Researcher: The target is an RNA-binding protein from Pseudomonadota, with this sequence: MKRKFLALSIVAPSGQRIAQGMKTLEVRSWHPEQLPLKDLLLVENKNFLNHDADEEQGVAVALVDVESVHVWQRNEVEAACASYWAEGYFAWQLSNVRPIKNRVEVPAKRKIYLIEMDHA

The starting binder is a nanobody: DVQLVESGGGLVQPGGSLRLSCAASGRTSSLYAMGWFRQAPGKEREFIGAIEWSDGTTYYALSEKGRFTISRDNSKNTLYLQMNSLRPEDTAVYYCAANRGPIDPDSKFYDYWGQGTLVTVSS

Predicted starting complex, target first:
Amino acid sequence: MKRKFLALSIVAPSGQRIAQGMKTLEVRSWHPEQLPLKDLLLVENKNFLNHDADEEQGVAVALVDVESVHVWQRNEVEAACASYWAEGYFAWQLSNVRPIKNRVEVPAKRKIYLIEMDHA
Amino acid sequence: DVQLVESGGGLVQPGGSLRLSCAASGRTSSLYAMGWFRQAPGKEREFIGAIEWSDGTTYYALSEKGRFTISRDNSKNTLYLQMNSLRPEDTAVYYCAANRGPIDPDSKFYDYWGQGTLVTVSS
């Protein structure tokens, strides 16, 4: 049964790290306009998307909830699975991580976008 | 306290290849990411790709479509950009940049920049 999801693309291997529970913060220079986000589909792709029309094939790796966003702190580098910290970023608190085990190919696009996908 | 110097630019025919180098000096142990941007005449600076300095993982902008390869030589603190199948639209000034934070396609997050090296693709 197909359902509509809000989706966020994330460059490999960060999507798998979220699905595995290793990465509990997603760090972006921007944040959602409204919170919470429920059932956010994470789509893992290979390349950074520079332009609004950029799109490539990705793989659905997990559903997550984003309950809150805060300014990223120096002591949160490990939680973000990052090597280093920088000023100017927001940490998206991830929760209720539900990995997607079957390979499901879906488009990766910039920012938060709408997509249809079969989900059991 | 970090200096970046690009080299290897020049005139090349369409379909040709070119390898750019970026030598880093100074306090390079504080760098977390190094990468390449380019700026064509009349356009904004565009992210090409970057390498995470600690583990060598490379990331690319989709727009390159596999024609460009980023690599490094750790012993020489040198970043490379191998460009293949060059087209006239690849004509630009190519910049090396370095960051003490996450890799980001937005140029405003890079603290250190080279002077740029011109690549002209023309028959």
């Amino acid at each position: 049964m197909k359902r509509k999801f809000l989706a966020l693309s994330i460059v490999a291997p960060s999507g798998q790290r979220i699905a595995q529970g290793m990465k509990t913060l997603e760090v972006r220079s921007w944040h959602p306009e409204q919170l919470p986000l429920k059932d956010l589909l994470l789509v893992e792709n290979k390349n950074f998307l520079n332009h609004d029309a950029d799109e490539e094939q990705g793989v659905a790796v997990a559903l997550v909830d984003v309950e809150s966003v805060h300014v990223w702190q120096r002591n949160e580098v490990e939680a973000a699975c990052a090597s280093y910290w920088a000023e100017g970023y927001f940490a998206w608190q991830l929760s209720n991580v539900r990995p997607i085990k079957n390979r499901v190919e879906v488009p990766a696009k910039r920012k938060i976008y709408l997509i249809e996908m079969d989900h059991a | 306290d970090v200096q970046l110097v690009e080299s290897g630019g020049g005139l090349v025919q369409p379909g040709g290849s070119l390898r750019l180098s970026c030598a880093a000096s100074g306090r390079t142990s504080s760098l977390y990411a190094m990468g390449w941007f380019r700026q064509a005449p009349g356009k904004e600076r565009e992210f090409i790709g970057a390498i995470e300095w600690s583990d060598g993982t490379t990331y690319y902008a989709l727009s390159e479509k596999g024609r460009f390869t980023i690599s490094r030589d750790n012993s020489k603190n040198t970043l490379y950009l191998q460009m293949n199948s060059l087209r006239p639209e690849d004509t630009a000034v190519y910049y090396c940049a370095a960051n003490r934070g996450p890799i980001d396609p937005d140029s405003k997050f890079y603290d250190y920049w080279g002077q740029g090296t011109l690549v002209t693709v023309s028959s």

Modeller: All structures and binding effects here are computed rather than measured, so they may be mistaken.

Researcher: Numbering each chain sequentially, what does p.Ala33Ser/p.Glu52Arg do in the binder's CDR1 and CDR2 loops?

Modeller: It is predicted to impair binding. Binder Ala33 originally grazes target Tyr84, and binder Glu52 hydrogen-bonds to target Ser83. The variant cannot be placed reliably. A long, positive arginine may disrupt that bond, but the two changes are not separated.

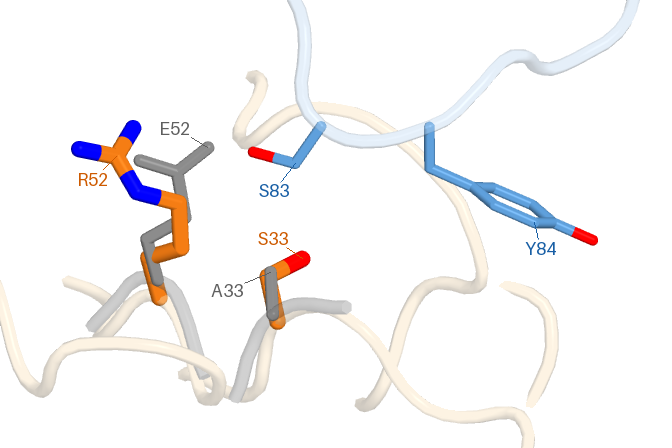
Binder changes p.Ala33Ser/p.Glu52Arg with target Ser83 and Tyr84, showing old side chains in gray, new ones in orange and target residues in blue. Only one of the repeated predictions is pictured each time, with dashes for its possible hydrogen bonds; a bond that most other predictions lack is treated as absent in the text.

Researcher: What about p.Gly101Leu/p.Asp104Tyr, in CDR3?

Modeller: The calculation strongly disfavors it, so the start remains the running best. Binder Gly101 lies lightly against target Tyr84, Trp85 and Ala86, while binder Asp104 hydrogen-bonds to target Tyr89. No dependable arrangement emerges afterward. Leucine may crowd the loop, and tyrosine removes a carboxylate suited to the target's hydroxyl.

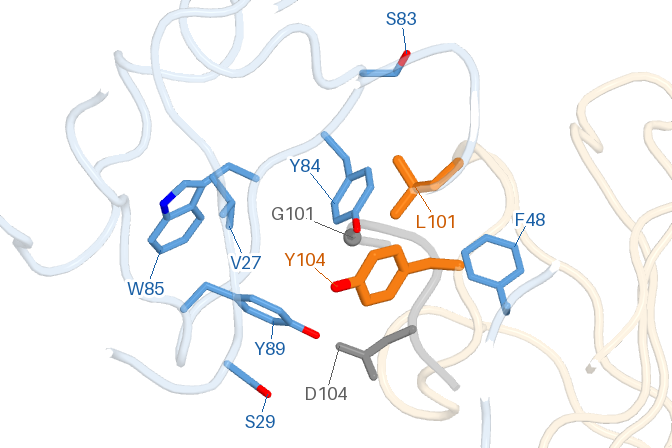
Binder changes p.Gly101Leu/p.Asp104Tyr with target Tyr84, Trp85 and Tyr89.

Researcher: And p.Ala33Ser/p.Ile103Val, in CDR1 and CDR3?

Modeller: This pair is predicted to improve binding and becomes the running best. Binder Ser33 brushes target Tyr84 as alanine did, and binder Val103, a carbon smaller than isoleucine, keeps the hydrophobic contact with target Phe48. The contacts do not explain the gain.

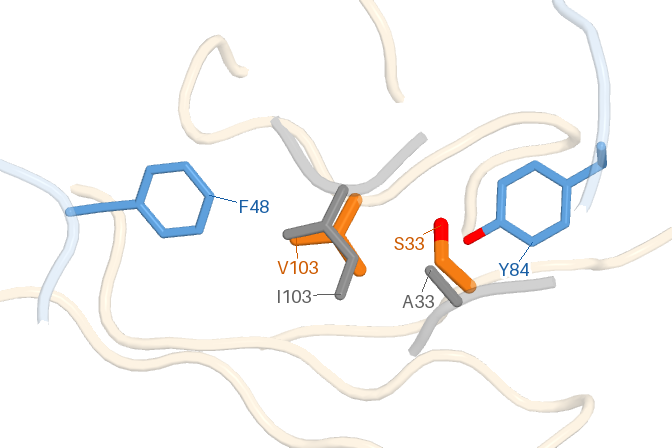
Binder changes p.Ala33Ser/p.Ile103Val with target Phe48 and Tyr84.

Researcher: With those carried forward, how does p.Gly101Ile/p.Phe109Leu in CDR3 fare?

Modeller: It is heavily disfavored by the calculation. Binder Phe109 rests against target Ser29, Gly88 and Tyr89 in the running best, but the variant's placement is uncertain. Losing that flat ring could matter, as could putting a branched side chain at binder position 101, beside the target's Tyr84 loop.

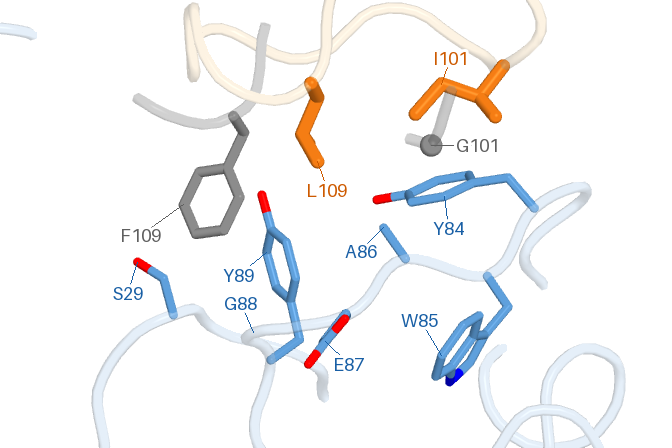
Binder changes p.Gly101Ile/p.Phe109Leu with target Ser29, Tyr84, Gly88 and Tyr89.

Researcher: What happens with p.Asp104Lys alone?

Modeller: It is predicted to impair binding severely. Binder Asp104 both touches and hydrogen-bonds to target Tyr89, and with lysine there is no trustworthy model of the complex. Lysine reverses the charge and cannot accept a hydrogen bond, which suggests this site prefers a short acceptor.

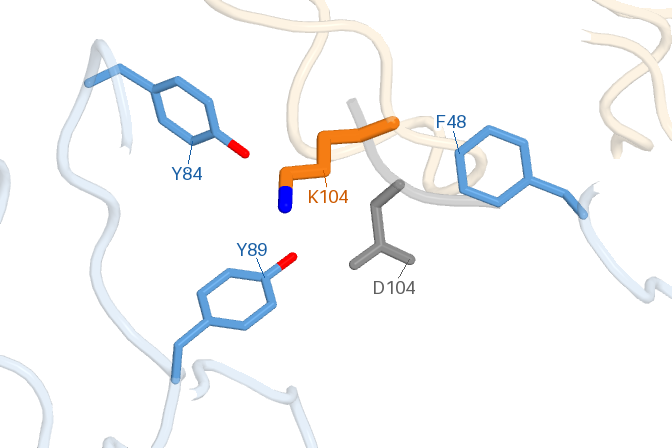
Binder change p.Asp104Lys with target Phe48, Tyr84 and Tyr89.

Researcher: And p.Glu52Asp/p.Asp104Leu?

Modeller: The calculation disfavors it by a wide margin. In the running best, binder Glu52 leans on target Tyr84 and binder Asp104 engages target Tyr89; the new contacts are unresolved. Leucine resembles aspartate in shape, but its side chain cannot hydrogen-bond. That is a plausible cost, though the other change may contribute.

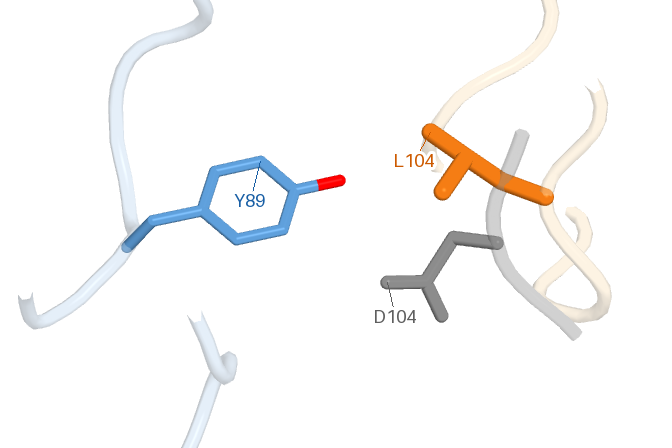
Binder change p.Asp104Leu with target Tyr89.

Researcher: How about p.Asn99Asp/p.Phe109Leu, both in CDR3?

Modeller: Binding is predicted to be greatly impaired. Binder Asn99 only skims target Tyr89, which binder Phe109 also contacts, and the variant has no clear docking position. This is another loss involving leucine at 109, but the added negative charge could also be responsible.

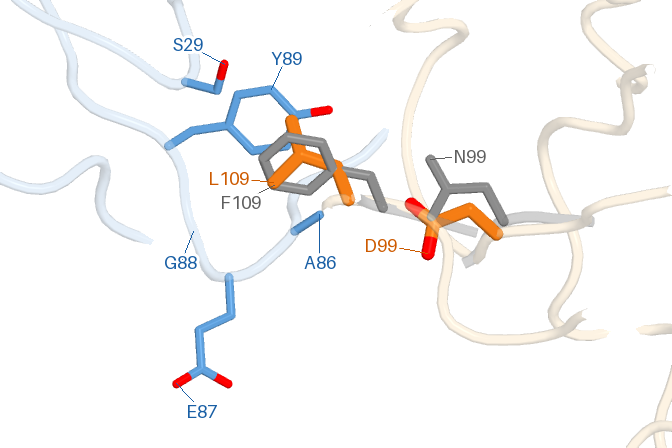
Binder changes p.Asn99Asp/p.Phe109Leu with target Ser29, Gly88 and Tyr89.

Researcher: What does p.Glu52Asp do by itself?

Modeller: It is disfavored by the calculation. Binder Glu52 lies against target Tyr84, whereas aspartate holds no consistent contact with the target. The charge is unchanged, so the shorter reach probably matters in this particular setting.

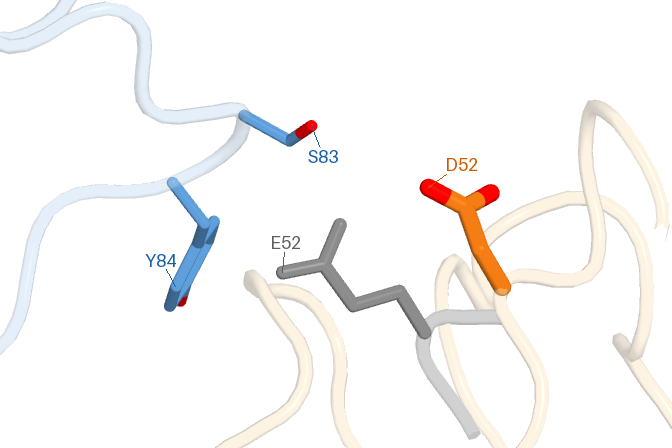
Binder change p.Glu52Asp with target Ser83 and Tyr84.

Researcher: And p.Pro102Phe, in CDR3?

Modeller: That change is predicted to impair binding sharply. Binder Pro102 nestles against target Trp72 and Tyr89, while the phenylalanine variant cannot be positioned with confidence. Proline's compact ring likely suits those aromatic side chains while also restraining the binder's loop.

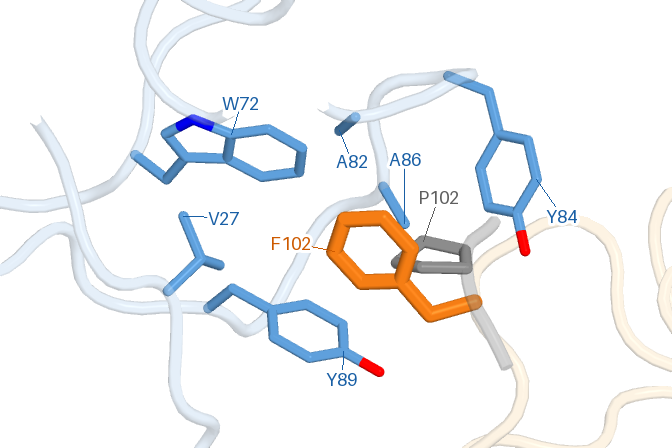
Binder change p.Pro102Phe with target Trp72, Tyr84 and Tyr89.

Researcher: What of p.Ser33Lys/p.Tyr59Lys/p.Asp104Thr, spanning all three CDRs?

Modeller: The calculation strongly disfavors it. Beforehand, binder Tyr59 covers target Val11 and Phe48, binder Ser33 grazes target Tyr84, and binder Asp104 bonds to target Tyr89. No reliable complex results. Lysine seems a poor substitute for a ring on a hydrophobic patch, but any of the three changes could be costly.

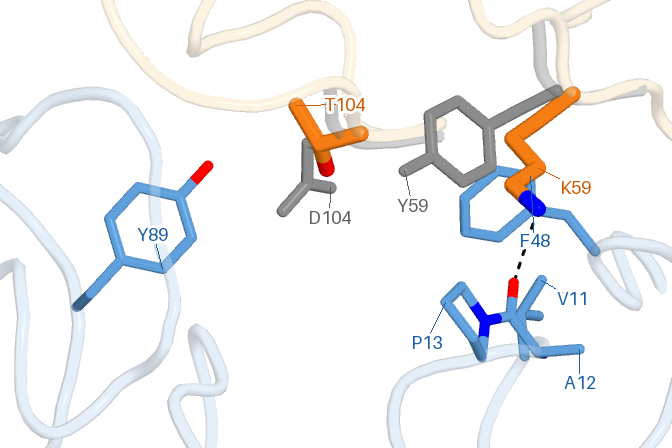
Binder changes p.Tyr59Lys/p.Asp104Thr with target Val11, Phe48 and Tyr89.

Researcher: How does p.Gly101Met/p.Phe109Trp come out?

Modeller: It is predicted to impair binding greatly. Both changes add bulk, binder position 101 beside target Tyr84 to Ala86, and binder position 109 beside target Ser29, Gly88 and Tyr89. Crowding is a reasonable guess, although the new geometry is too uncertain to show it.

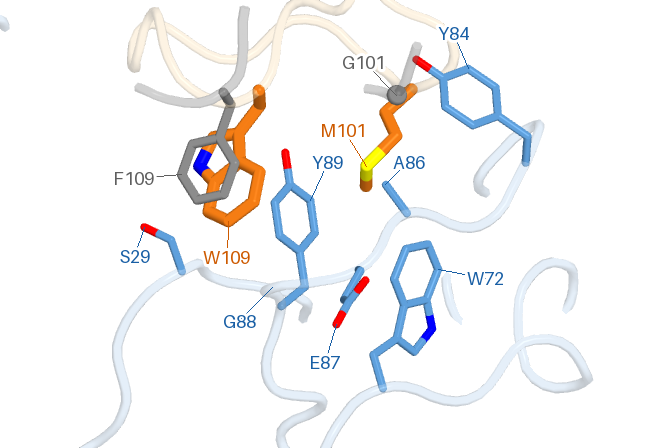
Binder changes p.Gly101Met/p.Phe109Trp with target Ser29, Tyr84, Ala86 and Tyr89.

Researcher: And p.Asn99Tyr?

Modeller: The calculation favors it, and it joins Ser33 and Val103 in the running best. Binder Asn99 skimmed target Tyr89, yet the tyrosine has no persistent target contact. Instead, binder Gly101 gains a backbone-to-backbone hydrogen bond with target Tyr84, and binder Pro102 reaches target Val27. Packing is lost between binder Tyr32 and target Tyr84, and between binder Asp104 and target Tyr89. The benefit may come from the ring altering how CDR3 sits.

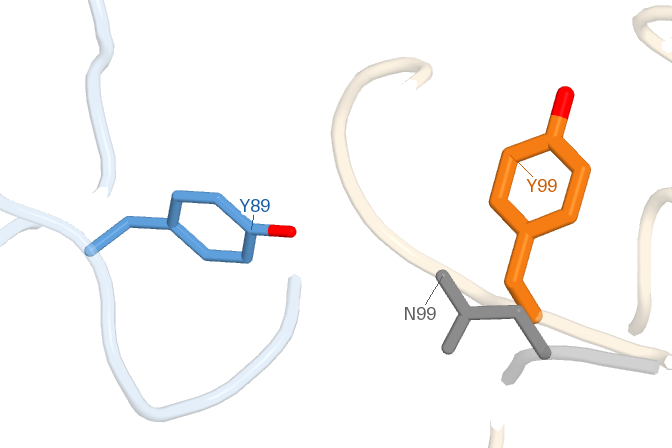
Binder change p.Asn99Tyr with target Tyr89.

Researcher: From there, what does p.Glu52Gln/p.Arg100Val do?

Modeller: Binding is predicted to be severely impaired. In the running best, binder Glu52 hydrogen-bonds to target Ser83, and binder Arg100 in CDR3 lies along target Tyr84. The variant finds no convincing placement. Neutralizing the carboxylate or removing arginine's long side chain could each loosen the hold on this target loop.

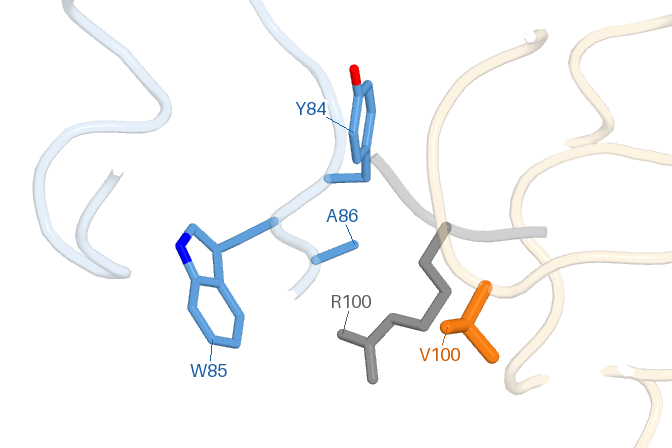
Binder change p.Arg100Val with target Tyr84, Trp85 and Ala86.

Researcher: What about p.Val103Ile, restoring the starting residue?

Modeller: It is disfavored by the calculation, so valine stays. Either residue contacts target Phe48. Binder Tyr99 gains a hydrogen bond to target Tyr89, but binder Gly101 loses its backbone bond to target Tyr84, and binder Pro102 leaves target Val27. The extra carbon may shift the loop, a trade that apparently does not pay here.

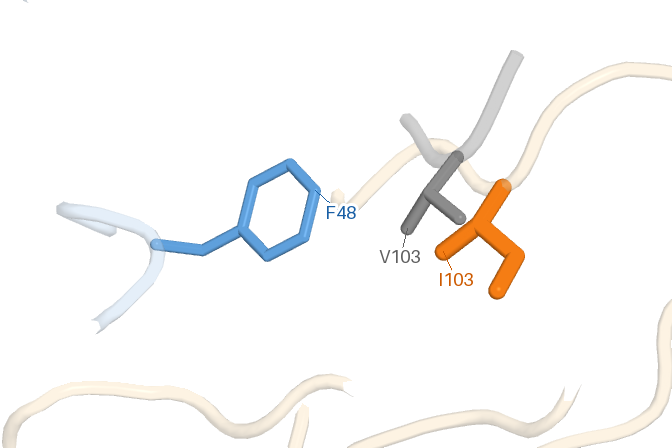
Binder change p.Val103Ile with target Phe48.

Researcher: And p.Pro105Tyr, further along CDR3?

Modeller: The calculation disfavors it heavily. Tyrosine keeps proline's contact with target Phe48 and adds a hydrogen bond to target Arg110, and other contacts appear with target Asn50, Tyr84 and Tyr89. However, binder Pro102 parts from target Val27 and Trp72, and binder Gly101 loses its backbone bond. Proline may support a loop shape that is worth more than the added contacts.

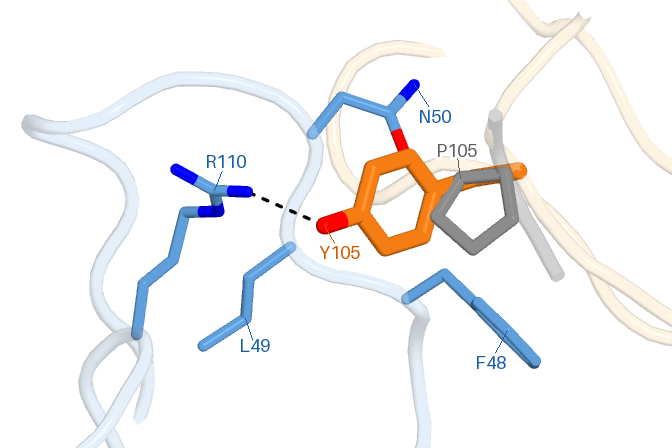
Binder change p.Pro105Tyr with target Phe48, Asn50 and Arg110.

Researcher: How does p.Leu31Thr/p.Glu52Asp/p.Val103Ile fare?

Modeller: It is predicted to improve binding, and all three changes enter the running best. In CDR1, binder Thr31 settles against target Tyr84, which leucine only brushed. Binder Asp52 keeps the hydrogen bond to target Ser83 and both touches and bonds to target Tyr84. Binder Ile103 stays on target Phe48.

Binder Ser54 also gains a backbone hydrogen bond to target Tyr84, and binder Tyr99 meets target Ala86 and bonds to target Tyr89. Binder Gly101's backbone bond and binder Pro102's contact with target Val27 are lost. Since p.Glu52Asp and p.Val103Ile were each disfavored alone, their effects appear to depend on their neighbors, perhaps through a closer fit around target Tyr84. No single change can take the credit.

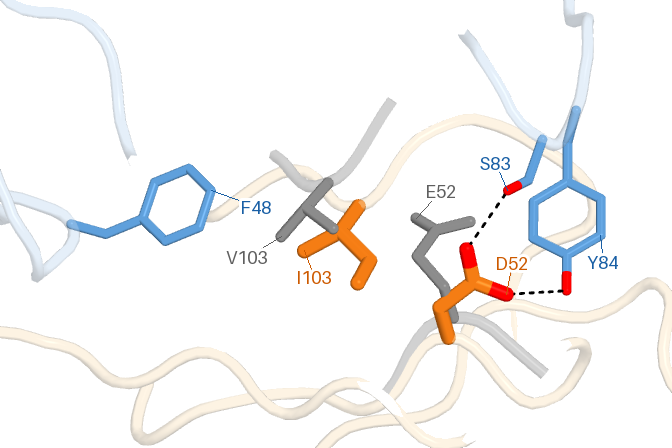
Binder changes p.Glu52Asp/p.Val103Ile with target Phe48, Ser83 and Tyr84.

Researcher: What happens with p.Thr31Leu/p.Trp53Leu?

Modeller: It is strongly disfavored by the calculation. Binder position 31 loses its hold on target Tyr84, while binder position 53 in CDR2 remains at that residue's fringe. This fits a useful role for threonine, though tryptophan might also support the shape of CDR2.

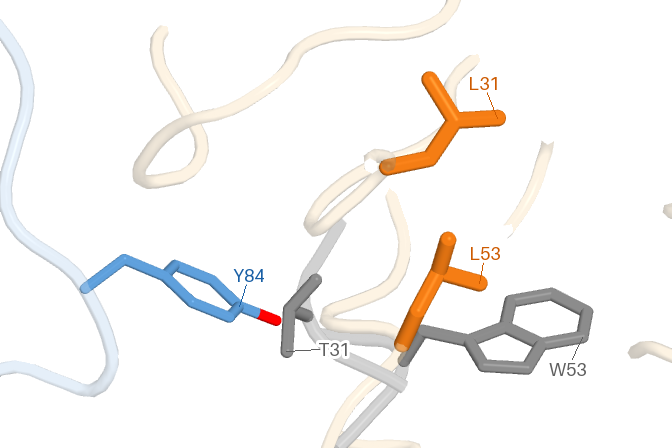
Binder changes p.Thr31Leu/p.Trp53Leu with target Tyr84.

Researcher: And p.Pro102Glu?

Modeller: It is predicted to impair binding greatly. Binder Pro102's packing with target Trp72 and Tyr89 gives way to contacts with target Ala82 and Ser83, plus hydrogen bonds to the backbone of target Ser83 and Tyr84. As with phenylalanine, losing proline's fit and rigidity is a likely cost, and partly burying a charge may add to it.

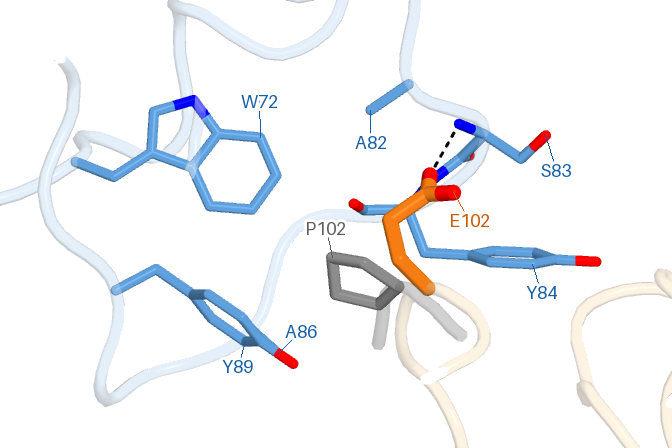
Binder change p.Pro102Glu with target Trp72, Ala82, Ser83, Tyr84 and Tyr89.

Researcher: Which design is best overall?

Modeller: The one carrying p.Leu31Thr/p.Ala33Ser/p.Glu52Asp/p.Asn99Tyr, with position 103 back at isoleucine. The calculation strongly favors it over the start, and its interface is predicted with moderate confidence. Its sequence is: DVQLVESGGGLVQPGGSLRLSCAASGRTSSTYSMGWFRQAPGKEREFIGAIDWSDGTTYYALSEKGRFTISRDNSKNTLYLQMNSLRPEDTAVYYCAAYRGPIDPDSKFYDYWGQGTLVTVSS

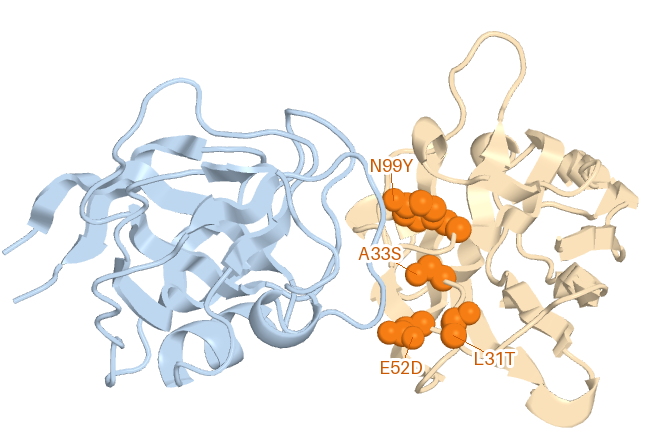
The whole final complex, with the target pale blue, the binder pale orange and side chains that differ from the start as orange spheres.

Researcher: What does this target want from a binder?

Modeller: The predictions favor a close fit around three aromatic residues in the target's loops: Phe48, Tyr84 and Tyr89. Target Phe48 takes hydrophobic packing from binder Phe47, Tyr59, Ile103 and Pro105, with backbone hydrogen bonds from binder framework residues Tyr60 and Leu62. Target Tyr84 and its neighbor Ser83 suit small polar partners, with binder Thr31 and Asp52 favored in combination. Target Tyr89 takes hydrogen bonds from binder Asp104 and Tyr99, and ring packing from binder Phe109 and Pro102, the latter also meeting target Trp72.

The predictions argue against replacing binder Pro102 or Pro105, or putting a positive charge at 104. They also favor keeping binder Gly101 and Phe109, though that evidence comes only from combined changes. New hydrogen bonds do not appear to repay lost packing on target Trp72, and conservative changes at binder positions 52 and 103 are best judged together with their neighbors.